Biochemist: The target is an SsgA family sporulation/cell division regulator from Streptomyces.

Target sequence: MPITLEQATGARLLTADEQELAVPATLRYTSADPQSVHFVFPPWISLDGEEVTWRFARVLLEQGMQTPAVLGNVHVRPYGPSRTVVELRAEEGVAAVTFATSVLRRFLVSSLRVGD

Starting minibinder: NELFKRAERLLKALKGGVYSPLFPLIIYAMRQELAKLAKEDPEEYEEAKELFIEVYEEYRDVYRRRRRRRRRRR

Predicted complex (target, then binder):
Amino acid sequence: MPITLEQATGARLLTADEQELAVPATLRYTSADPQSVHFVFPPWISLDGEEVTWRFARVLLEQGMQTPAVLGNVHVRPYGPSRTVVELRAEEGVAAVTFATSVLRRFLVSSLRVGD
Amino acid sequence: NELFKRAERLLKALKGGVYSPLFPLIIYAMRQELAKLAKEDPEEYEEAKELFIEVYEEYRDVYRRRRRRRRRRR
Repeated sequence: MPITLEQATGARLLTADEQELAVPATLRYTSADPQSVHFVFPPWISLDGEEVTWRFARVLLEQGMQTPAVLGNVHVRPYGPSRTVVELRAEEGVAAVTFATSVLRRFLVSSLRVGD
Repeated sequence: NELFKRAERLLKALKGGVYSPLFPLIIYAMRQELAKLAKEDPEEYEEAKELFIEVYEEYRDVYRRRRRRRRRRR
């Protein structure tokens, strides 16, 4: 039976003018998908009434918290002394969300107890 | 100006039936930027508002098509 870890956190969405919007997020990890992390945003952010999920490699998050890392269209890098930014890029635009690095670290440590 | 460029790119993609999980967050950010523009430059706001309404309506149409497909597969 798969085990799922979830951790709620406050994130900040970066706008084009370098402003920040508070956005709640859930960090999710499941033993059924052990190589990935899921960053989940609430249904009221979207118009379709469903959660918005960013799924990407766990190791990308781990590496990006230390030094800029890229895999596919996902970019992860340190953002100031205490935050980490995760960015999805496409030709249609860029969405960049920052998280407290300490929260991401605790989440990843907890995920090791679930996945491995 | 940057808001207009982003809205036009999104509208083109949405009219083509393209969806991506980054779109909802971009649209959310654009709503907040539009609200700020309404206070700072009402004339530019009125022009941008019409384009954003188109983006919003196309996004809902793409969502409704995706939702109907998922329900029929169940």

Structural biologist: All structures and binding effects here come from computation, not measurement.

Biochemist: The first candidate changes binder Arg9 to Gln and Phe23 to Thr. Arg9 grazes target Glu91 and Glu92; Phe23 rests against Glu92.

Structural biologist: It is predicted to bind more tightly and becomes the baseline. Gln9 hydrogen-bonds to the target's Glu91 backbone, and Thr23 and binder Ser20 to Glu92. This exposed acidic loop probably favors polar partners.

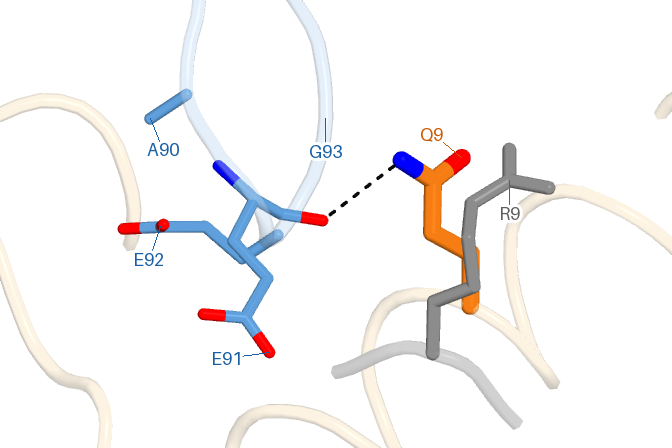
Arg9 to Gln beside target Glu91 and Glu92, with the old side chain gray, the new orange and target residues blue. These views use one predicted model apiece and draw its polar contacts as dashes; the discussion ignores those that don't recur across predictions.

Biochemist: What about Leu22 to Asp with Arg60 to Leu? Leu22 lies against target Leu88, Arg89, Ala90 and Glu92; Arg60 brushes Leu47.

Structural biologist: The predicted effect is strongly negative, with no reliable binding geometry. Burying a carboxylate near the target's Leu88 and Glu92 may be costly.

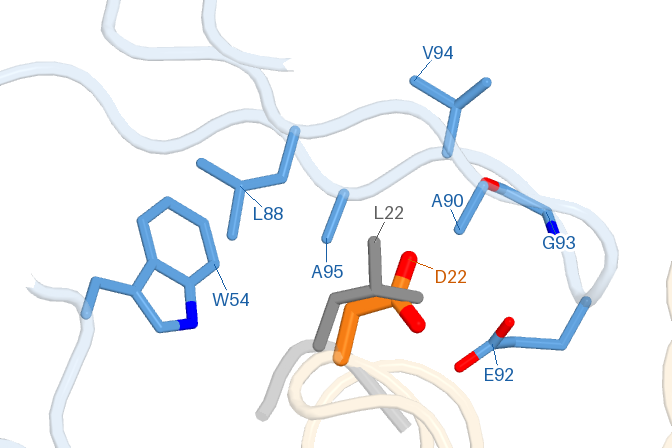
Leu22 to Asp, overlaid on the baseline pose, near target Leu88 and Glu92.

Biochemist: And Ala13 to Lys, Tyr19 to His and Pro24 to Ser? Ala13 touches target Glu92, Tyr19 skims Asp48 and Glu92, and Pro24 meets Ile45, Ser46 and Val52.

Structural biologist: This candidate is predicted to bind more weakly. Ser24 retains only target Ser46, and binder Pro21 loses its backbone hydrogen bond to target Trp54. Proline may help seat the second helix.

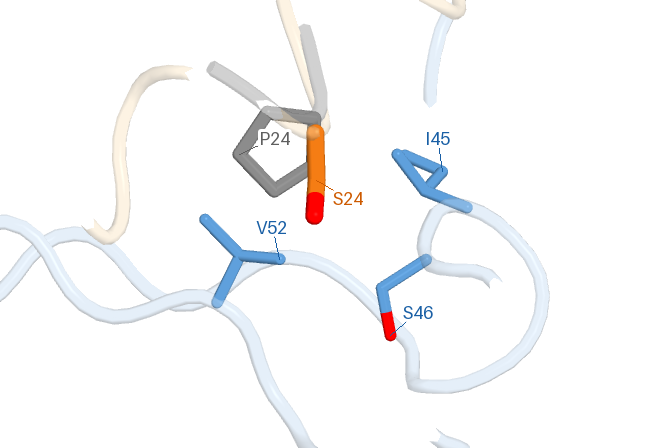
Pro24 to Ser near target Ile45, Ser46 and Val52.

Biochemist: Next come Ala13 to Ser, against target Glu92, and Arg60 to Lys, at the fringe of target Leu47.

Structural biologist: They are predicted to be deleterious. Ser13 keeps its contact and Lys60 has no stable partner, which explains little; serine may weaken the first helix.

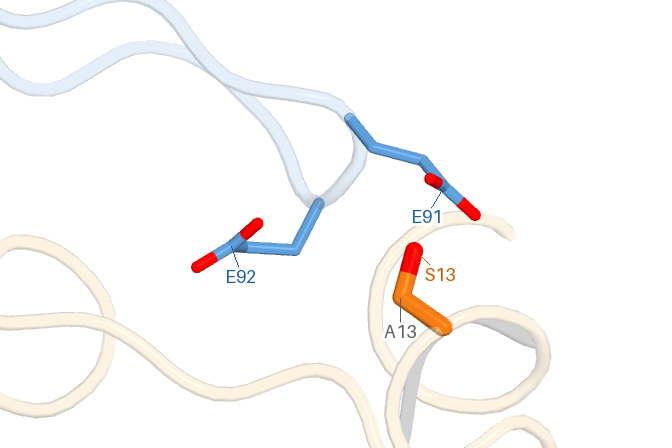
Ala13 to Ser beside target Glu91 and Glu92.

Biochemist: Consider Gln9 to Met, Leu25 to Asn and Tyr59 to Met. Gln9 and Tyr59 hydrogen-bond to the target backbone at Glu91 and Leu47, respectively; Leu25 nestles among Leu13, Phe41 and Trp54.

Structural biologist: Binding is predicted to be far weaker, and the pose is uncertain. I suspect polar asparagine suits that hydrophobic pocket poorly, though both methionines also remove hydrogen-bonding groups.

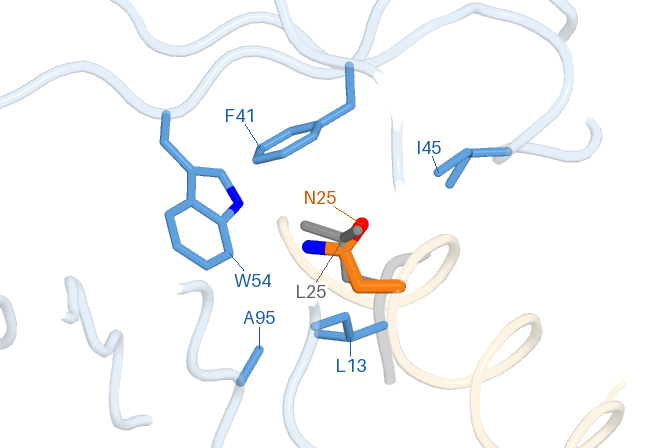
Leu25 to Asn, overlaid on the baseline pose, among target Leu13, Phe41 and Trp54.

Biochemist: Suppose Tyr59 to Met comes with Tyr56 to Pro. Both tyrosines lean on target Leu47.

Structural biologist: The predicted effect is negative. Met59 still touches that leucine, without the hydrogen bond, while Pro56 loses contact and may distort the third helix.

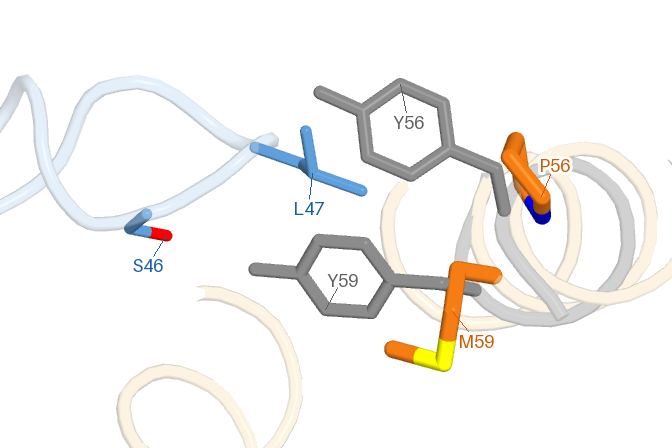
Tyr59 to Met and Tyr56 to Pro near target Ser46 and Leu47.

Biochemist: How about Pro24 to Ile, against target Ile45, Ser46 and Val52, plus Gln32 to Phe, against target Leu21?

Structural biologist: That candidate is predicted to bind much more weakly. Ile24 keeps its neighbors and Phe32 adds target Thr15, but backbone hydrogen bonds from binder Ser20 and Pro21 disappear. Extra bulk may displace their loop.

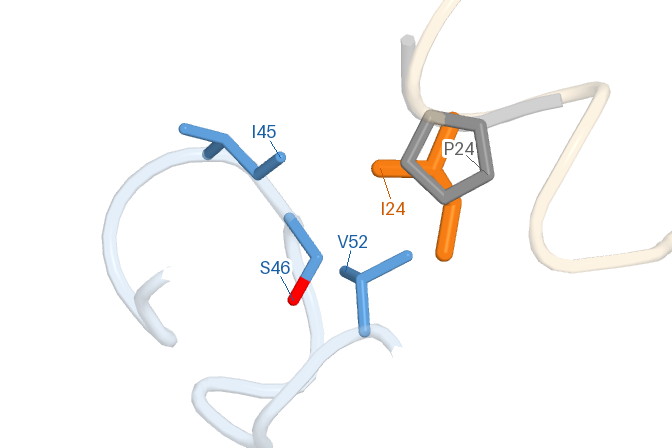
Pro24 to Ile beside target Ile45, Ser46 and Val52.

Biochemist: Take Leu25 to Phe, Ile26 to Val and Glu33 to Arg. Leu25 occupies the target's hydrophobic pocket, Ile26 covers Glu92, Gly93 and Val94, and Glu33 touches Thr15 and hydrogen-bonds to Ala16's backbone.

Structural biologist: Together they are predicted to be deleterious. Phe25 reaches more of the pocket, but Val26 loses steady contact and Arg33 forfeits the hydrogen bond, which probably outweighs any gain.

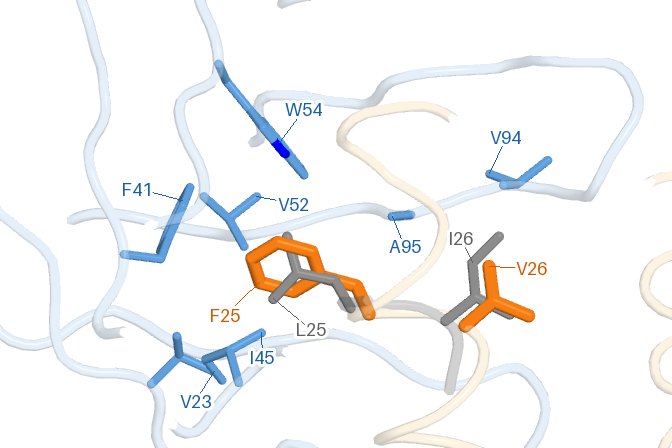
Leu25 to Phe and Ile26 to Val near target Phe41, Trp54 and Val94.

Biochemist: What of Ala13 to His and Tyr28 to Ile? Ala13 adjoins target Glu92; Tyr28 spans Leu21, Val23, Trp44 and Ile45.

Structural biologist: The predicted effect is severely negative, and no dependable pose emerges. Isoleucine probably cannot cover that broad hydrophobic patch, although histidine may share the blame.

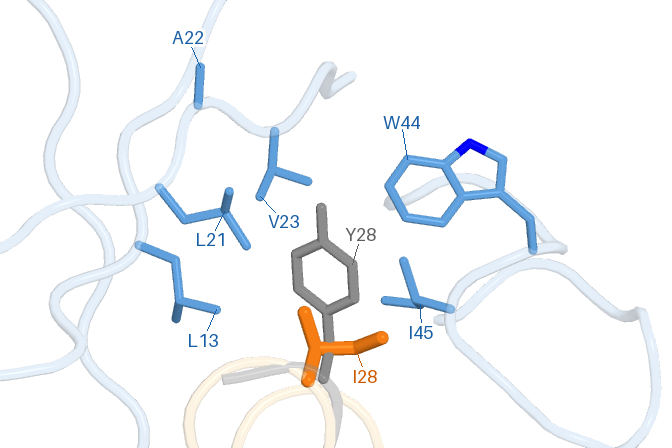
Tyr28 to Ile near target Leu21, Val23, Trp44 and Ile45.

Biochemist: Now Tyr19 to His, Tyr56 to Ile and Tyr59 to Phe. Tyr19 skims target Asp48 and Glu92; the others touch Leu47.

Structural biologist: They are predicted to be neutral, so the baseline stays. Ile56 and Phe59 both contact target Leu47, suggesting that nonpolar cover matters more there than Tyr59's hydrogen bond.

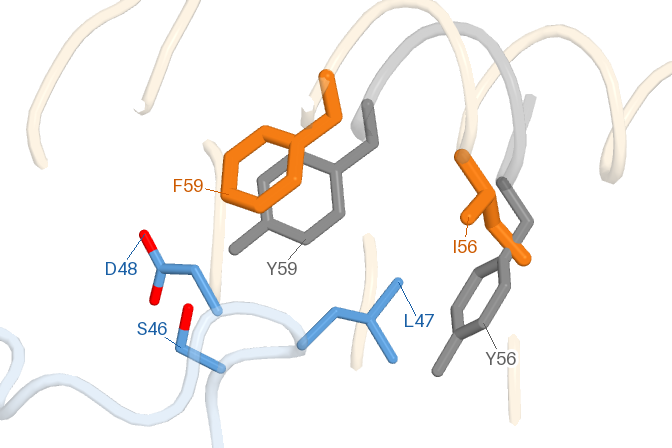
Tyr59 to Phe and Tyr56 to Ile around target Leu47 and Asp48.

Biochemist: Then Pro24 to Met, Glu33 to Phe and Tyr59 to Trp? The originals meet the target around Ser46, Thr15 and Leu47, respectively.

Structural biologist: Far weaker binding is predicted, without a trustworthy pose. All three add bulk, so crowding is plausible, but I cannot single one out.

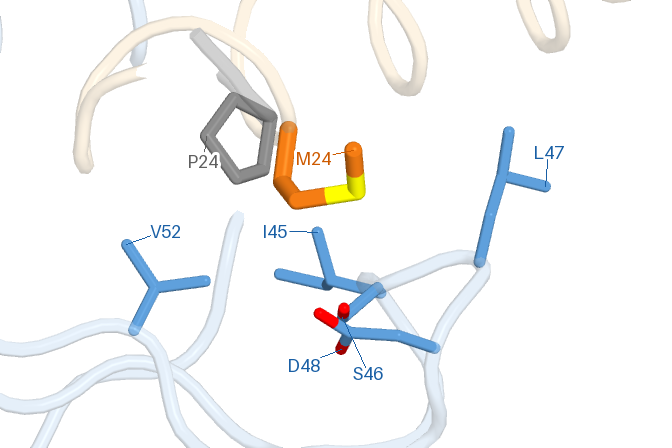
Pro24 to Met near target Ile45, Ser46 and Val52.

Biochemist: Another candidate pairs Tyr19 to Phe with Ser20 to Gly. Tyr19 has only glancing contacts; Ser20 hydrogen-bonds to target Glu92 through backbone and side chain.

Structural biologist: It is predicted to bind more weakly. Gly20 keeps just the backbone bond and may also loosen the binder's loop.

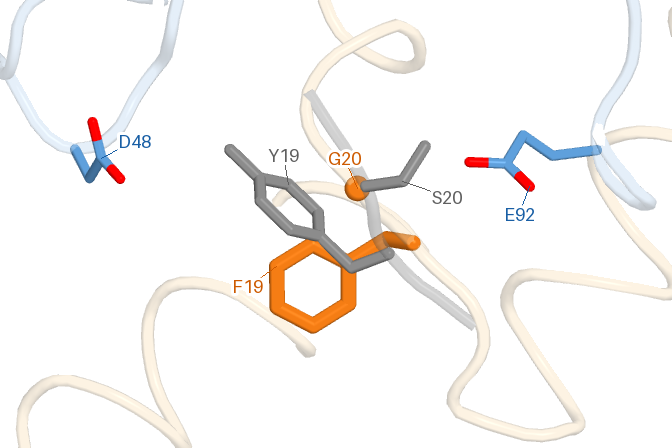
Ser20 to Gly and Tyr19 to Phe near target Asp48 and Glu92.

Biochemist: And Leu10 to Ala with Ala29 to Gly? They sit against target Glu92 and Leu13, respectively.

Structural biologist: The predicted effect is negative. Both contacts become marginal, probably because the replacements are too short, and glycine may destabilize its helix.

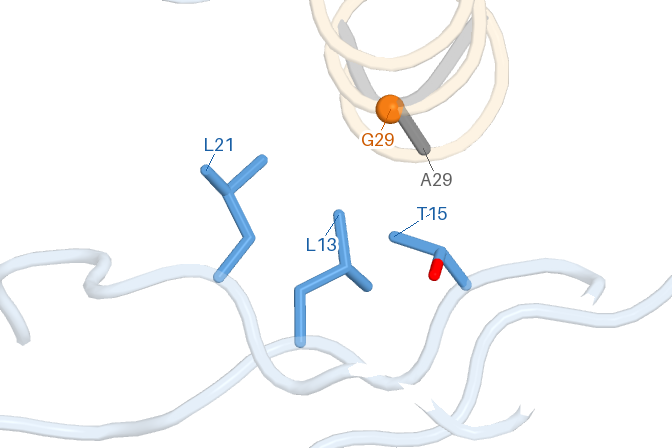
Ala29 to Gly near target Leu13, Thr15 and Leu21.

Biochemist: Try Ser20 to Thr, Leu25 to Phe and Tyr63 to Val. These contact the target's Glu92, hydrophobic pocket and Asp48, respectively.

Structural biologist: Predicted binding is about unchanged, and the baseline stands. Thr20 keeps a hydrogen bond and Phe25 contacts more of the pocket, but binder Ala29 loses target Leu13. The ring seems tolerated, with no clear benefit.

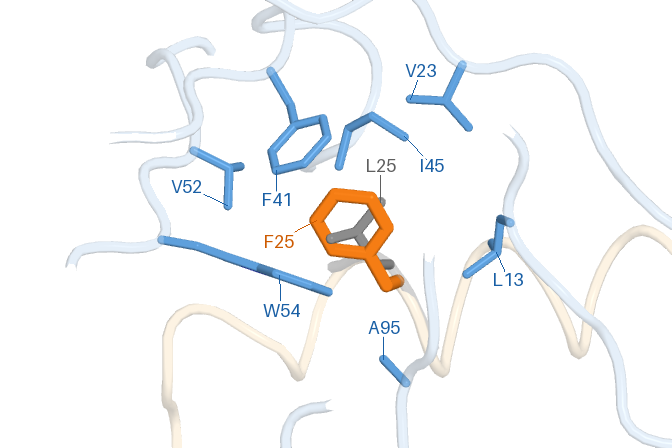
Leu25 to Phe among target Leu13, Phe41, Ile45 and Trp54.

Biochemist: What about Ile26 to Leu, over target Glu92, Gly93 and Val94, with Lys36 to Arg, against target Gln19?

Structural biologist: They are predicted to be beneficial and join the baseline. Leu26 trades target Val94 for Ala95, while Arg36 forms a salt bridge with Asp17. Better fit or charge pairing could be responsible.

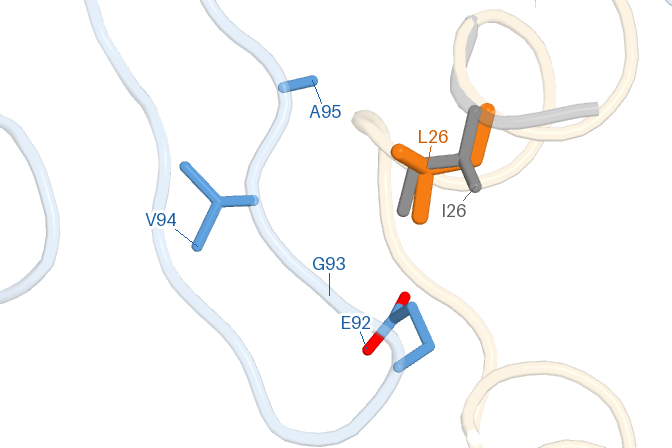
Ile26 to Leu beside target Glu92, Gly93, Val94 and Ala95.

Biochemist: Next are Gly16 to Lys, Ser20 to Thr and Leu22 to Ala. Gly16 has no steady partner, Ser20 bonds to target Glu92, and Leu22 touches Leu88, Arg89, Ala90 and Glu92.

Structural biologist: This candidate is predicted to bind more tightly, and all three carry forward. Lys16 forms a salt bridge with target Glu91, and Thr20 hydrogen-bonds to Glu92. Ala22 touches only Leu88, so bulk there appears dispensable.

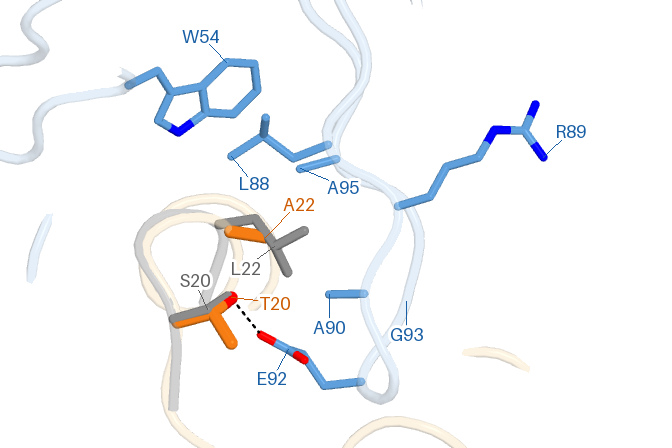
Leu22 to Ala and Ser20 to Thr near target Leu88, Ala90 and Glu92.

Biochemist: And Pro21 to Leu, Leu26 to Lys and Arg31 to Lys? Pro21's backbone bonds to target Trp54, Leu26 covers Glu92, Gly93 and Ala95, and Arg31 touches Leu47.

Structural biologist: The predicted effect is strongly negative. Leu21 keeps the bond and Lys26 adds one to target Val94's backbone, while Lys31 loses contact. Partly burying a charge or losing proline's rigidity might explain it.

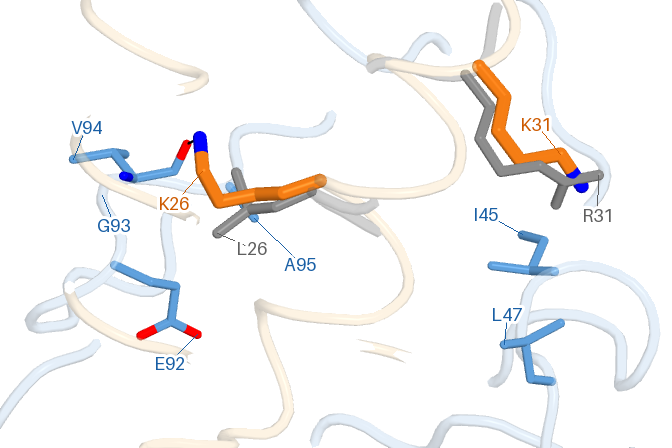
Leu26 to Lys and Arg31 to Lys near target Leu47, Val94 and Ala95.

Biochemist: Consider Glu33 to Asp and Tyr63 to Val. Glu33 hydrogen-bonds to target Thr15 and the backbones of Ala16 and Asp17, close to Asp17's negative charge; Tyr63 touches Asp48.

Structural biologist: They are predicted to be beneficial, giving a new baseline. Asp33 keeps the bonds to target Thr15 and Ala16, though the like charge remains nearby. Val63 still touches Asp48 and may make room for binder Arg67, which now bonds to that residue's backbone.

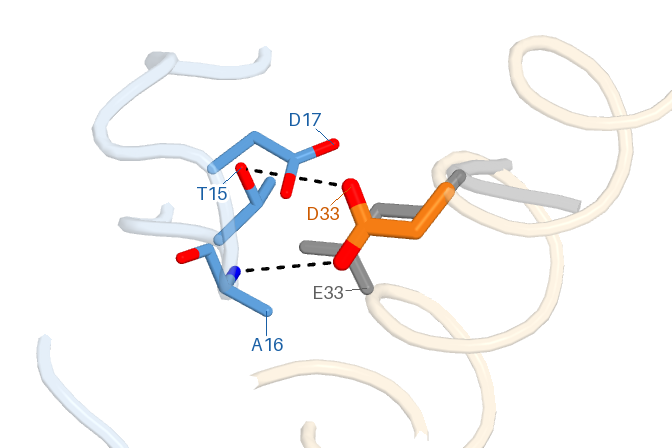
Glu33 to Asp beside target Thr15, Ala16 and Asp17.

Biochemist: What about Glu2 to Arg, against target Ala16, and Arg69 to Glu, which has no steady partner?

Structural biologist: They are predicted to be neutral and are not kept. Arg2 gains a salt bridge with target Glu18, perhaps too exposed to matter.

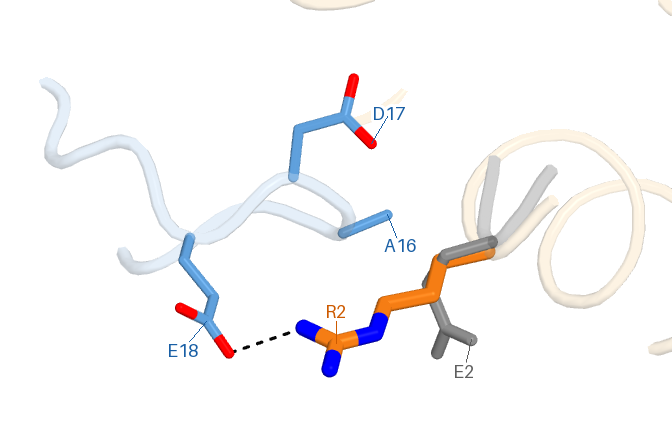
Glu2 to Arg near target Ala16, Asp17 and Glu18.

Biochemist: Which design is best overall?

Structural biologist: The baseline that gained Asp33 and Val63. It is predicted to bind far more tightly than the start, with a confidently modelled interface.

Final sequence: NELFKRAEQLLKALKKGVYTPATPLLIYAMRQDLARLAKEDPEEYEEAKELFIEVYEEYRDVVRRRRRRRRRRR

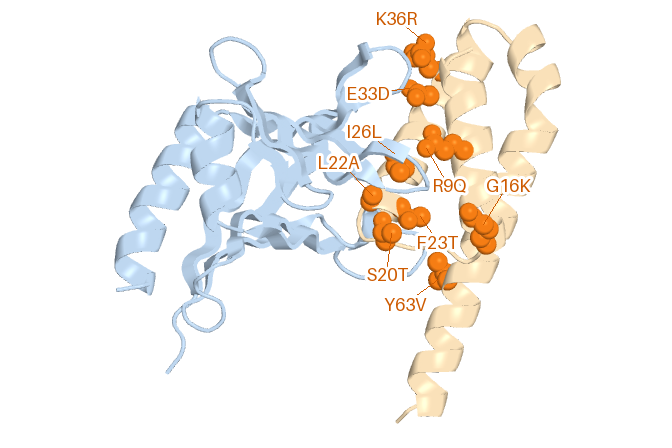
The final complex, target pale blue and binder pale orange, with side chains that differ from the start as orange spheres.

Biochemist: So what does this target want?

Structural biologist: The edits came in groups, so individual roles are inferences. The predictions favor a hydrophobic center on the binder's second helix: Pro24 against target Ser46 and Val52, Leu25 in the pocket by Phe41 and Trp54, Leu26 over Gly93 and Ala95, aromatic Tyr28 against Trp44, and Ala29 against Leu13.

Around it, they favor polar partners: binder Gln9, Lys16, Thr20 and Thr23 for target Glu91 and Glu92, Asp33 for Thr15, and Arg36 for Asp17. Target Leu47 suits nonpolar cover from the third helix.

They disfavor replacing binder Ala13 or Pro24, charge at 22 or 26, a polar residue at 25, losing the ring at 28, and glycine at 20 or 29.